Substitutions in a minibinder against a bacterial thioredoxin domain

The surface this binder covered was centred on the target's WCPGC motif, where a tryptophan and a proline offer nonpolar faces to pack against. Around them lay the start of a helix and several loops bearing aromatic, acidic and basic side chains. The target was a bacterial thioredoxin domain-containing protein, and the 90-residue minibinder met it mainly with its first two helices and the loop between them.

Target sequence: MKNDIKYGIDGFKAHEFGVNQWIDEEGKITSPIKLSDFEGKFKVIYCFQSWCPGCHSRGFPALQEMSKALKSNKNVTFLAVQTVFEGHDENTYDKITEIQRKYEIEIPFGHDPGDEGSGNISKIMRHYRTGGTPWFIFIDQRNNVVFNDFHLNVEKAIAFLKTIH

Starting binder: MLTEEEKEEFEKIRRHAFRYAFSLLNGTQSFEEFLEDFEKYLRENHPHLSDEDIEYLLKFVTGAYEFLKNNPGDEETLEEKYEEFLRKYQ

The two are predicted to dock like this:
């Protein structure tokens, strides 16, 4: 029987990321970044895989536009995470540095290949029930997931994010 | 005339397209939307590809998607499915 899992649910409390491999906004290896590092801030998580065509053609341009538009707003934080669920031999940790440089996006990037406990599927994908990539998750200031979807209207997202103080 | 590097890049694109077609069977993205994303990706990230190359790759991934719908596999057998598909669409 085919899997009957629903994707893109919202209205639940955000989970810690469980992602151990990160580079900072300058491309330097850094200690694991946690959800708790951003208490009181609005969080935008972009989920990608380096081999994913839509991530390059649609997702990263959207992230560039949003992160630039909100650069002066210290109450909104952006993270990009390689949420690997397939092609582990291609969607490797070293690719996140290459991609950060390629798109000139000065935010932290994580690499989430999962582990044995998650069936070698991204922990973010498991815990947030994302449906693939490119994917966006919005987490409000009280750590409620309020957007969790493949499709993002970038113009409306920027307008909304600019209301966050 | 294609260099060895260019031939390897083209084969990598085909292989990735086939593997991605497999993932589309269970994803939230429609195949038609993926084709738009894929064409844009090819033009922006592989600008040396001719219009004929791009048309070939779009048809290839379409054929791969249909093949995999009719010949489902799993990640462990996907390489064998790829080789089988290539023999039919040479």
């Amino acid at each position: 029987m085919k899997n009957d899992i629903k994707y893109g649910i919202d209205g639940f409390k955000a989970h810690e990321f469980g992602v151990n491999q990160w580079i900072d906004e300058e491309g330097k290896i850094t200690s694991p970044i946690k959800l708790s590092d951003f208490e009181g801030k609005f969080k935008v998580i972009y989920c990608f895989q380096s081999w994913c065509p839509g991530c390059h053609s649609r997702g990263f341009p959207a992230l560039q536009e949003m992160s630039k538009a909100l650069k002066s707003n210290k109450n909104v934080t952006f993270l990009a995470v390689q949420t690997v669920f397939e092609g582990h031999d291609e969607n490797t940790y070293d690719k996140i540095t290459e991609i950060q440089r390629k798109y000139e996006i000065e935010i932290p990037f994580g690499h989430d290949p999962g582990d044995e406990g998650s069936g070698n599927i991204s922990k973010i994908m498991r815990h947030y029930r994302t449906g693939g990539t490119p994917w966006f998750i919005f987490i409000d200031q009280r750590n409620n997931v309020v957007f969790n979807d493949f499709h993002l209207n970038v113009e409306k997202a920027i307008a909304f994010l600019k209301t966050i103080h | 005339m294609l260099t060895e590097e260019e031939k390897e890049e083209f084969e990598k694109i085909r292989r990735h397209a086939f593997r991605y077609a497999f993932s589309l069977l269970n994803g939230t993205q429609s195949f038609e939307e993926f084709l738009e994303d894929f064409e844009k990706y090819l033009r922006e990230n592989h600008p040396h590809l001719s219009d004929e190359d791009i048309e070939y790759l779009l048809k290839f991934v379409t054929g791969a998607y249909e093949f995999l719908k009719n010949n489902p596999g799993d990640e462990e057998t996907l390489e064998e499915k790829y080789e089988e598909f290539l023999r039919k669409y040479q």

Every structure and binding outcome here was computed, and none was measured. Each mutant was compared with the parent sequence, meaning the best design up to that point.

Honestly, the Y20W mutant looked like an improvement in predicted binding. In the binder's first helix, Y20 had rested against target C52 and P53. Tryptophan kept P53 and exchanged C52 for W51, while binder Y41 gained a backbone hydrogen bond with target S57. The larger ring probably spanned the tryptophan and proline more effectively. Y20W entered the parent sequence.

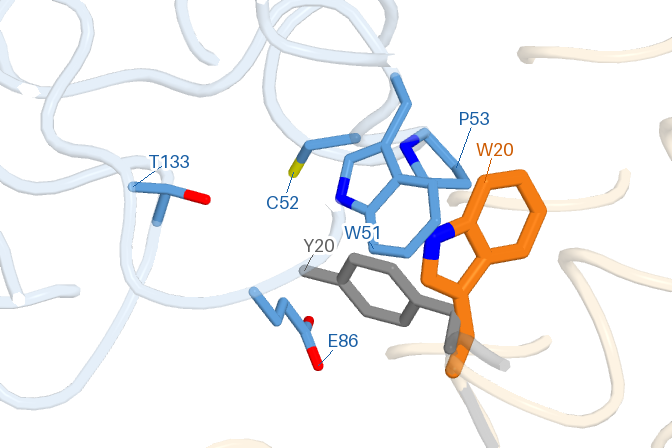
Y20W beside target W51, C52, P53 and E86, with the old side chain gray, the new one orange and target residues blue. Each close-up shows one of several predicted models, with close polar atoms joined by dashes; only those that persist from model to model count as bonds in the text.

What T28P did, basically, was boost predicted binding. This residue, in the loop after the first helix, moved from target Y7 to F150. Elsewhere, binder R19 picked up packing with target E86, and binder E33 formed a salt bridge with target R58. Proline sits well against aromatic rings and restricts the backbone, and either property may have helped. It was carried forward.

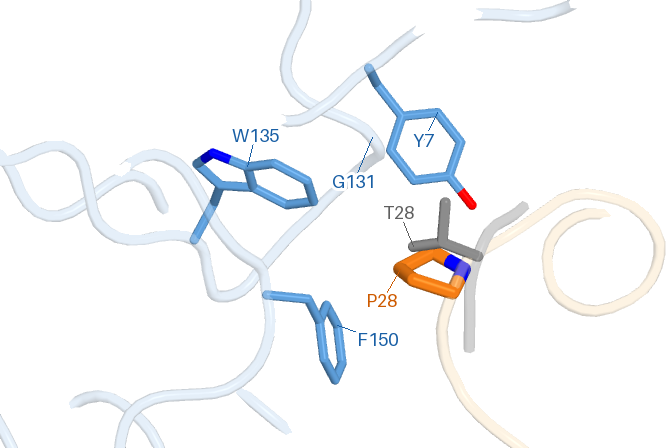
T28P with target Y7, G131, W135 and F150.

Predicted binding after N45D remained comparable. On the second helix, the asparagine had only grazed target H56, K102 and Y103, whereas aspartate lay against H56 and formed a salt bridge with K102. However, binder D37 lost its packing with target S57, and binder Y41 its backbone hydrogen bond there. The gains and losses may have cancelled, and the parent kept N45.

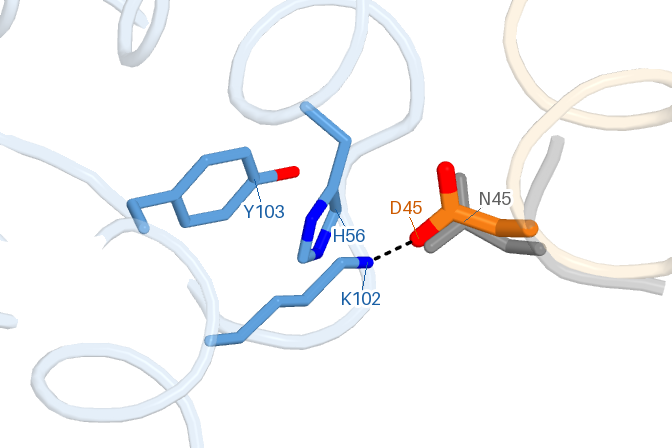
N45D with target H56, K102 and Y103.

Introducing N26G had no appreciable effect on modelled binding. The asparagine, at the end of the first helix, had no lasting contact with the target, and glycine merely brushed target Y7. There was apparently little to lose by removing this side chain, and the substitution was not kept.

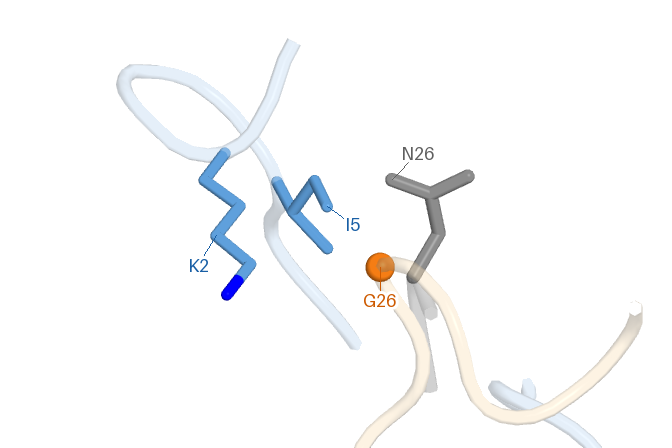
N26G near target K2 and I5.

The next mutant combined R19K, S23N, F38I and K40F, and was predicted to bind far more weakly than the parent sequence. On the first helix, R19 had packed against target W51 and E86 and paired with the latter's charge, while S23 hydrogen-bonded to E86. On the second, F38 had covered target P53, and K40 had lain along target S57, bonding to its backbone. The mutant could not be placed reliably on the target, so its contacts were unknown and no single substitution could be blamed. All four were discarded.

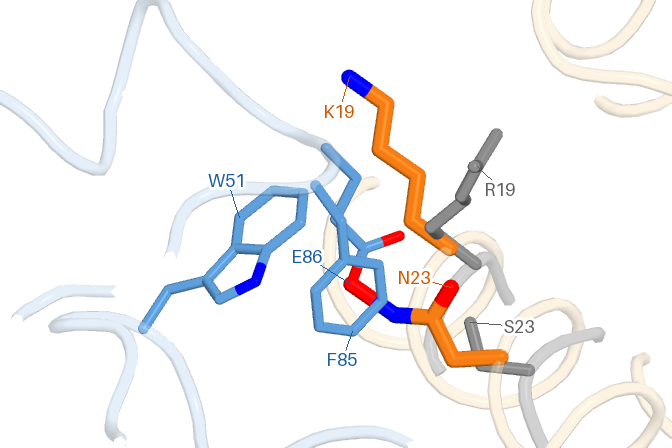
R19K and S23N with target W51, F85 and E86.

The K12Y mutant looked like a step backward in the predictions. K12, early in the first helix, had packed against target E90 and formed a salt bridge with it, and tyrosine offered only a hydrogen bond. Farther away, binder F34 lost target P53, and binder D37 and Y41 each lost an interaction with target S57. The stiff ring may have shifted the way the binder sat, so the cost was not necessarily the charge alone. The lysine stayed.

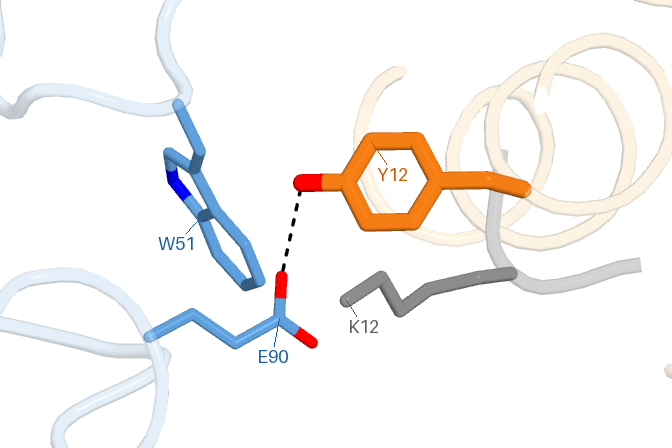
K12Y with target W51 and E90.

Together, K12L, N26D, Q29I and F38R sharply reduced predicted binding. In the parent, K12 had paired with target E90, N26 had been free of the target, Q29 in the loop had rested on target F150, and F38 had covered target P53. Again, no trustworthy bound arrangement emerged. Both mutants that lost their placement had replaced F38, which made its packing on the proline a suspect, though each carried three other changes. None was retained.

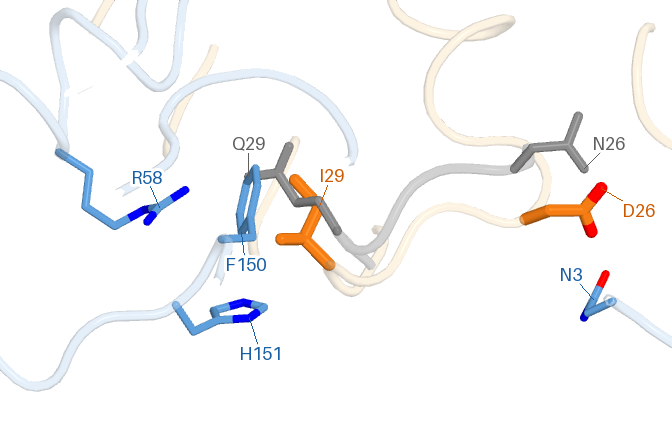
Q29I and N26D, laid onto the parent's pose, with target N3, R58, F150 and H151.

Predicted binding improved after H16N, R19I, S23I and P72K were made together. Like the histidine, N16 packed against target W51, but it hydrogen-bonded to target E90 where the histidine had simply packed. I19 kept the arginine's contact with target W51 and E86, without the salt bridge. I23 traded the serine's hydrogen bond to E86 for packing against both E86 and target F85. Position 72, in a later loop, stayed clear of the target, and binder K12 lost its salt bridge with E90.

The first helix had thus shed ion pairs and still come out ahead. A plausible reading was that the isoleucines suited the aromatic rings and the carbon portion of the glutamate, although no substitution was tested alone. All four joined the parent sequence.

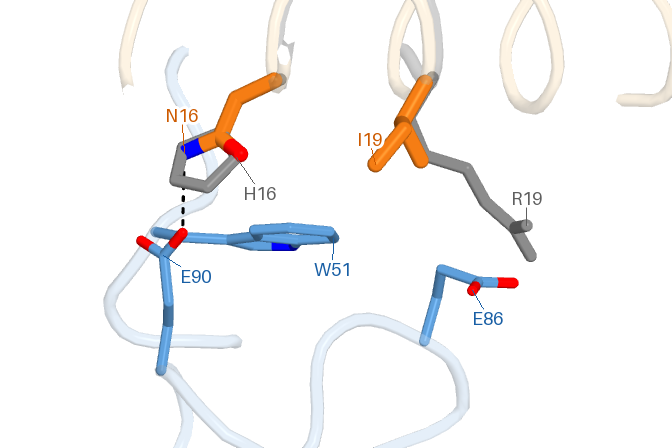
R19I and H16N with target W51, E86 and E90.

When introduced into this new parent, E75K left predicted binding about where it was. Neither the glutamate nor the lysine at this loop position made steady contact with the target, which probably explained why reversing the charge mattered so little. It was not adopted.

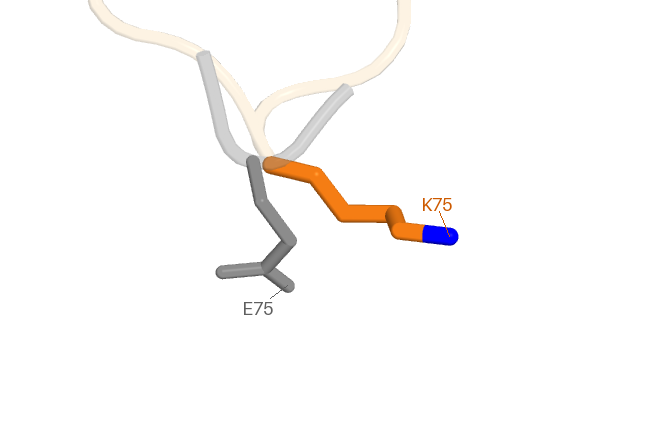
E75K, with no target residue close enough to be drawn.

A mutant carrying I13L, K40I, N45D and D53N was expected to bind about as strongly as the parent sequence. Binder positions 13 and 53, in the first and third helices, stayed off the interface. I40 still lay against target S57 but could not make the lysine's hydrogen bond to its backbone. D45 kept the contact with target H56 and again added a salt bridge to K102. Binder D37 swapped packing on S57 for a hydrogen bond, and binder Y41 lost its backbone bond there. For a second time the K102 salt bridge came with no net gain, and the parent was unchanged.

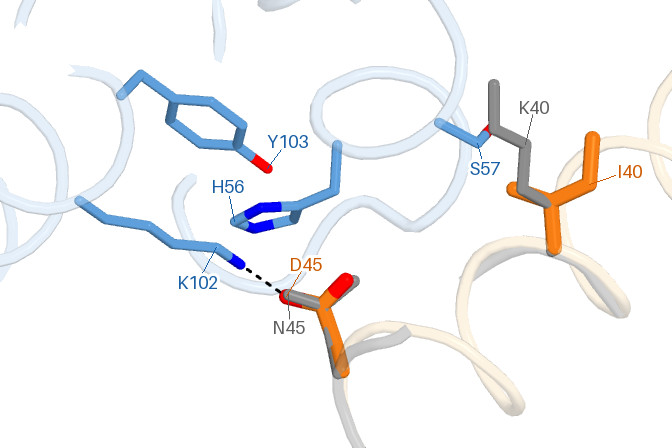
N45D and K40I with target H56, S57, K102 and Y103.

Frankly, Y41N looked like a setback for predicted binding. The tyrosine, on the second helix, had bridged target P53 and H56 and made a backbone hydrogen bond with S57. Asparagine retained only P53. Binder F38 lost that proline too, while binder D37 gained contact with it and exchanged its packing and backbone bond at S57 for a different hydrogen bond. The large ring seemed to cover this patch and help hold its neighbours in place, so Y41 remained.

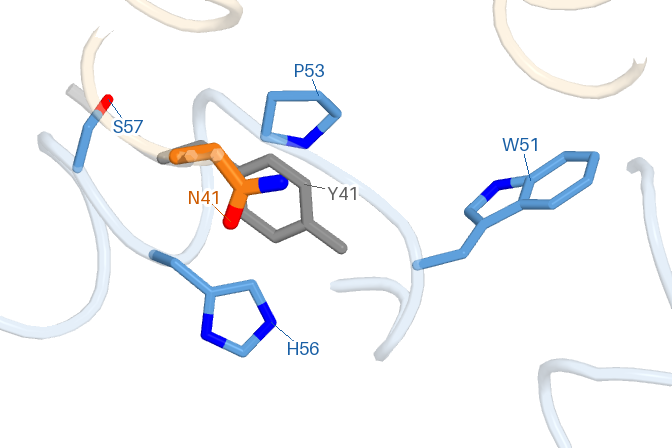
Y41N with target W51, P53, H56 and S57.

The combined effect of K12E, D37E, K40V and N45I was to weaken modelled binding. E12 put a negative charge next to target E90, where lysine had packed. D37 had fitted against target G54, S57 and R58, and the longer glutamate kept G54 and the R58 salt bridge but lost the backbone bond and packing at S57. V40 touched S57 without hydrogen bonding, I45 kept target H56, and binder Y41 lost its backbone bond to S57. Charge repulsion and a looser hold on the serine were both credible causes, and the set was dropped.

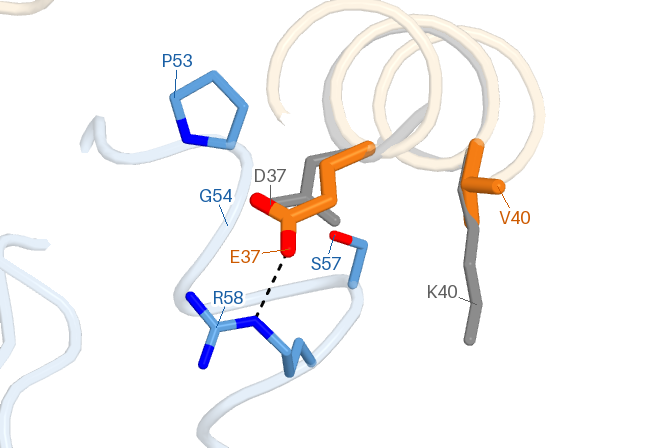
D37E and K40V with target P53, G54, S57 and R58.

Computed binding after N70K was essentially unchanged. This third-helix position had no persistent contact with the target as either residue, so the added charge presumably had nothing to act on. The parent kept N70.

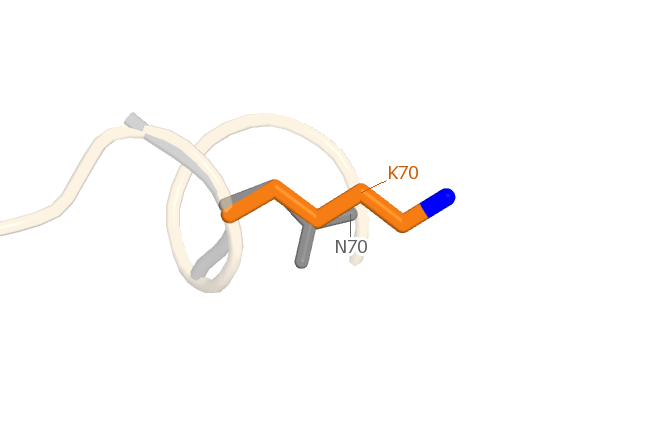
N70K, shown without target residues because none lies near enough.

Introduced together, K12R, I23V, K40N and Y65F impaired predicted binding. R12 kept the packing against target E90 and restored a salt bridge, and V23 touched target F85 and E86 as the isoleucine had. N40, however, hardly reached target S57 and lost the hydrogen bond to its backbone. In the third helix, F65 gave up the tyrosine's marginal contact with target K2, and binder N45 came away from target H56. Thinner packing at 23 or 40 might have been responsible, but the effects could not be separated. These substitutions were left behind.

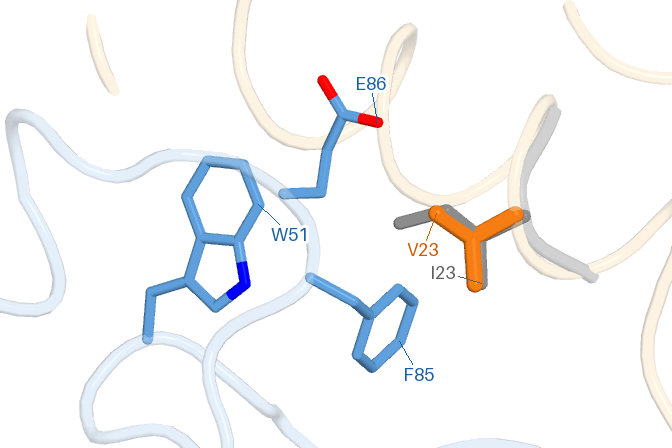
I23V with target W51, F85 and E86.

With R15K, the binder was predicted to bind about as well as the parent sequence. Although it sat in the first helix, neither residue engaged the target consistently, and the swap preserved the charge. R15 was retained.

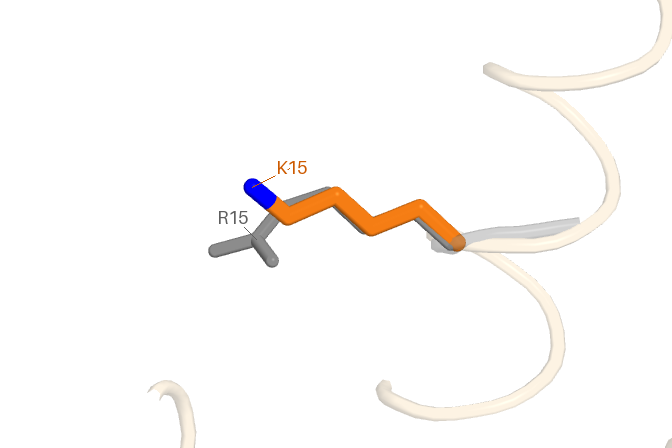
R15K, with no target residue within drawing range.

The W20L mutant looked like a step backward in computed binding. Leucine touched the same target residues as tryptophan, W51 and P53, but binder N16 lost its hydrogen bond to target E90. Binder K12 regained its salt bridge with E90 and binder D37 reached P53, evidently without making up the difference. Since tryptophan had also outperformed tyrosine, the breadth of its ring was the likely advantage, and it stayed.

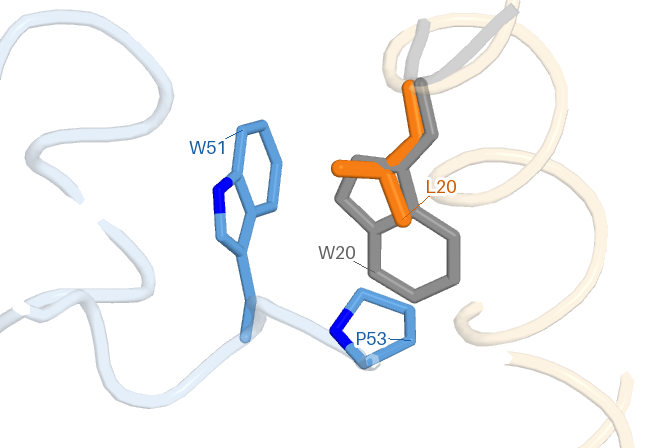
W20L with target W51 and P53.

The best design overall therefore carried H16N, R19I, Y20W, S23I, T28P and P72K. It was predicted to bind far better than the starting binder, and its interface was modelled with confidence.

Final binder: MLTEEEKEEFEKIRRNAFIWAFILLNGPQSFEEFLEDFEKYLRENHPHLSDEDIEYLLKFVTGAYEFLKNNKGDEETLEEKYEEFLRKYQ

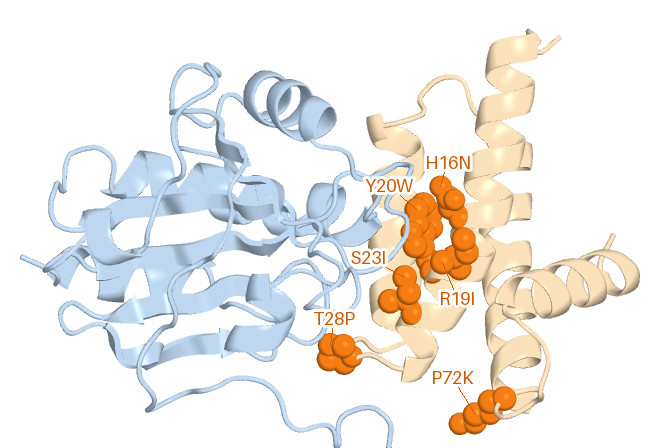
The final complex, with the target pale blue, the binder pale orange and the side chains that differ from the start as orange spheres.

The predictions favored, above all, broad aromatic coverage of the target's W51, P53 and H56. Single substitutions supported tryptophan at binder position 20 and tyrosine at 41, with F34 and F38 completing the packing around P53. They also favored proline at 28, which lay against target Y7 and F150 in the final model. Isoleucines at 19 and 23, facing target W51, F85 and E86, and asparagine at 16, bonded to target E90, were supported only as part of a group.

On the polar side, the favored design had acidic residues at binder positions 33 and 37 paired with target R58, and D37, K40 and Y41 gathered around target S57. Lysine remained the preferred residue at 12, though a salt bridge there or at 45 did not by itself signal better predicted binding. The models argued against smaller side chains at 20 or 41 and tyrosine at 12 and, less directly, against replacing F38, lengthening D37 or placing an acid beside target E90. Single changes at positions clear of the target made little predicted difference.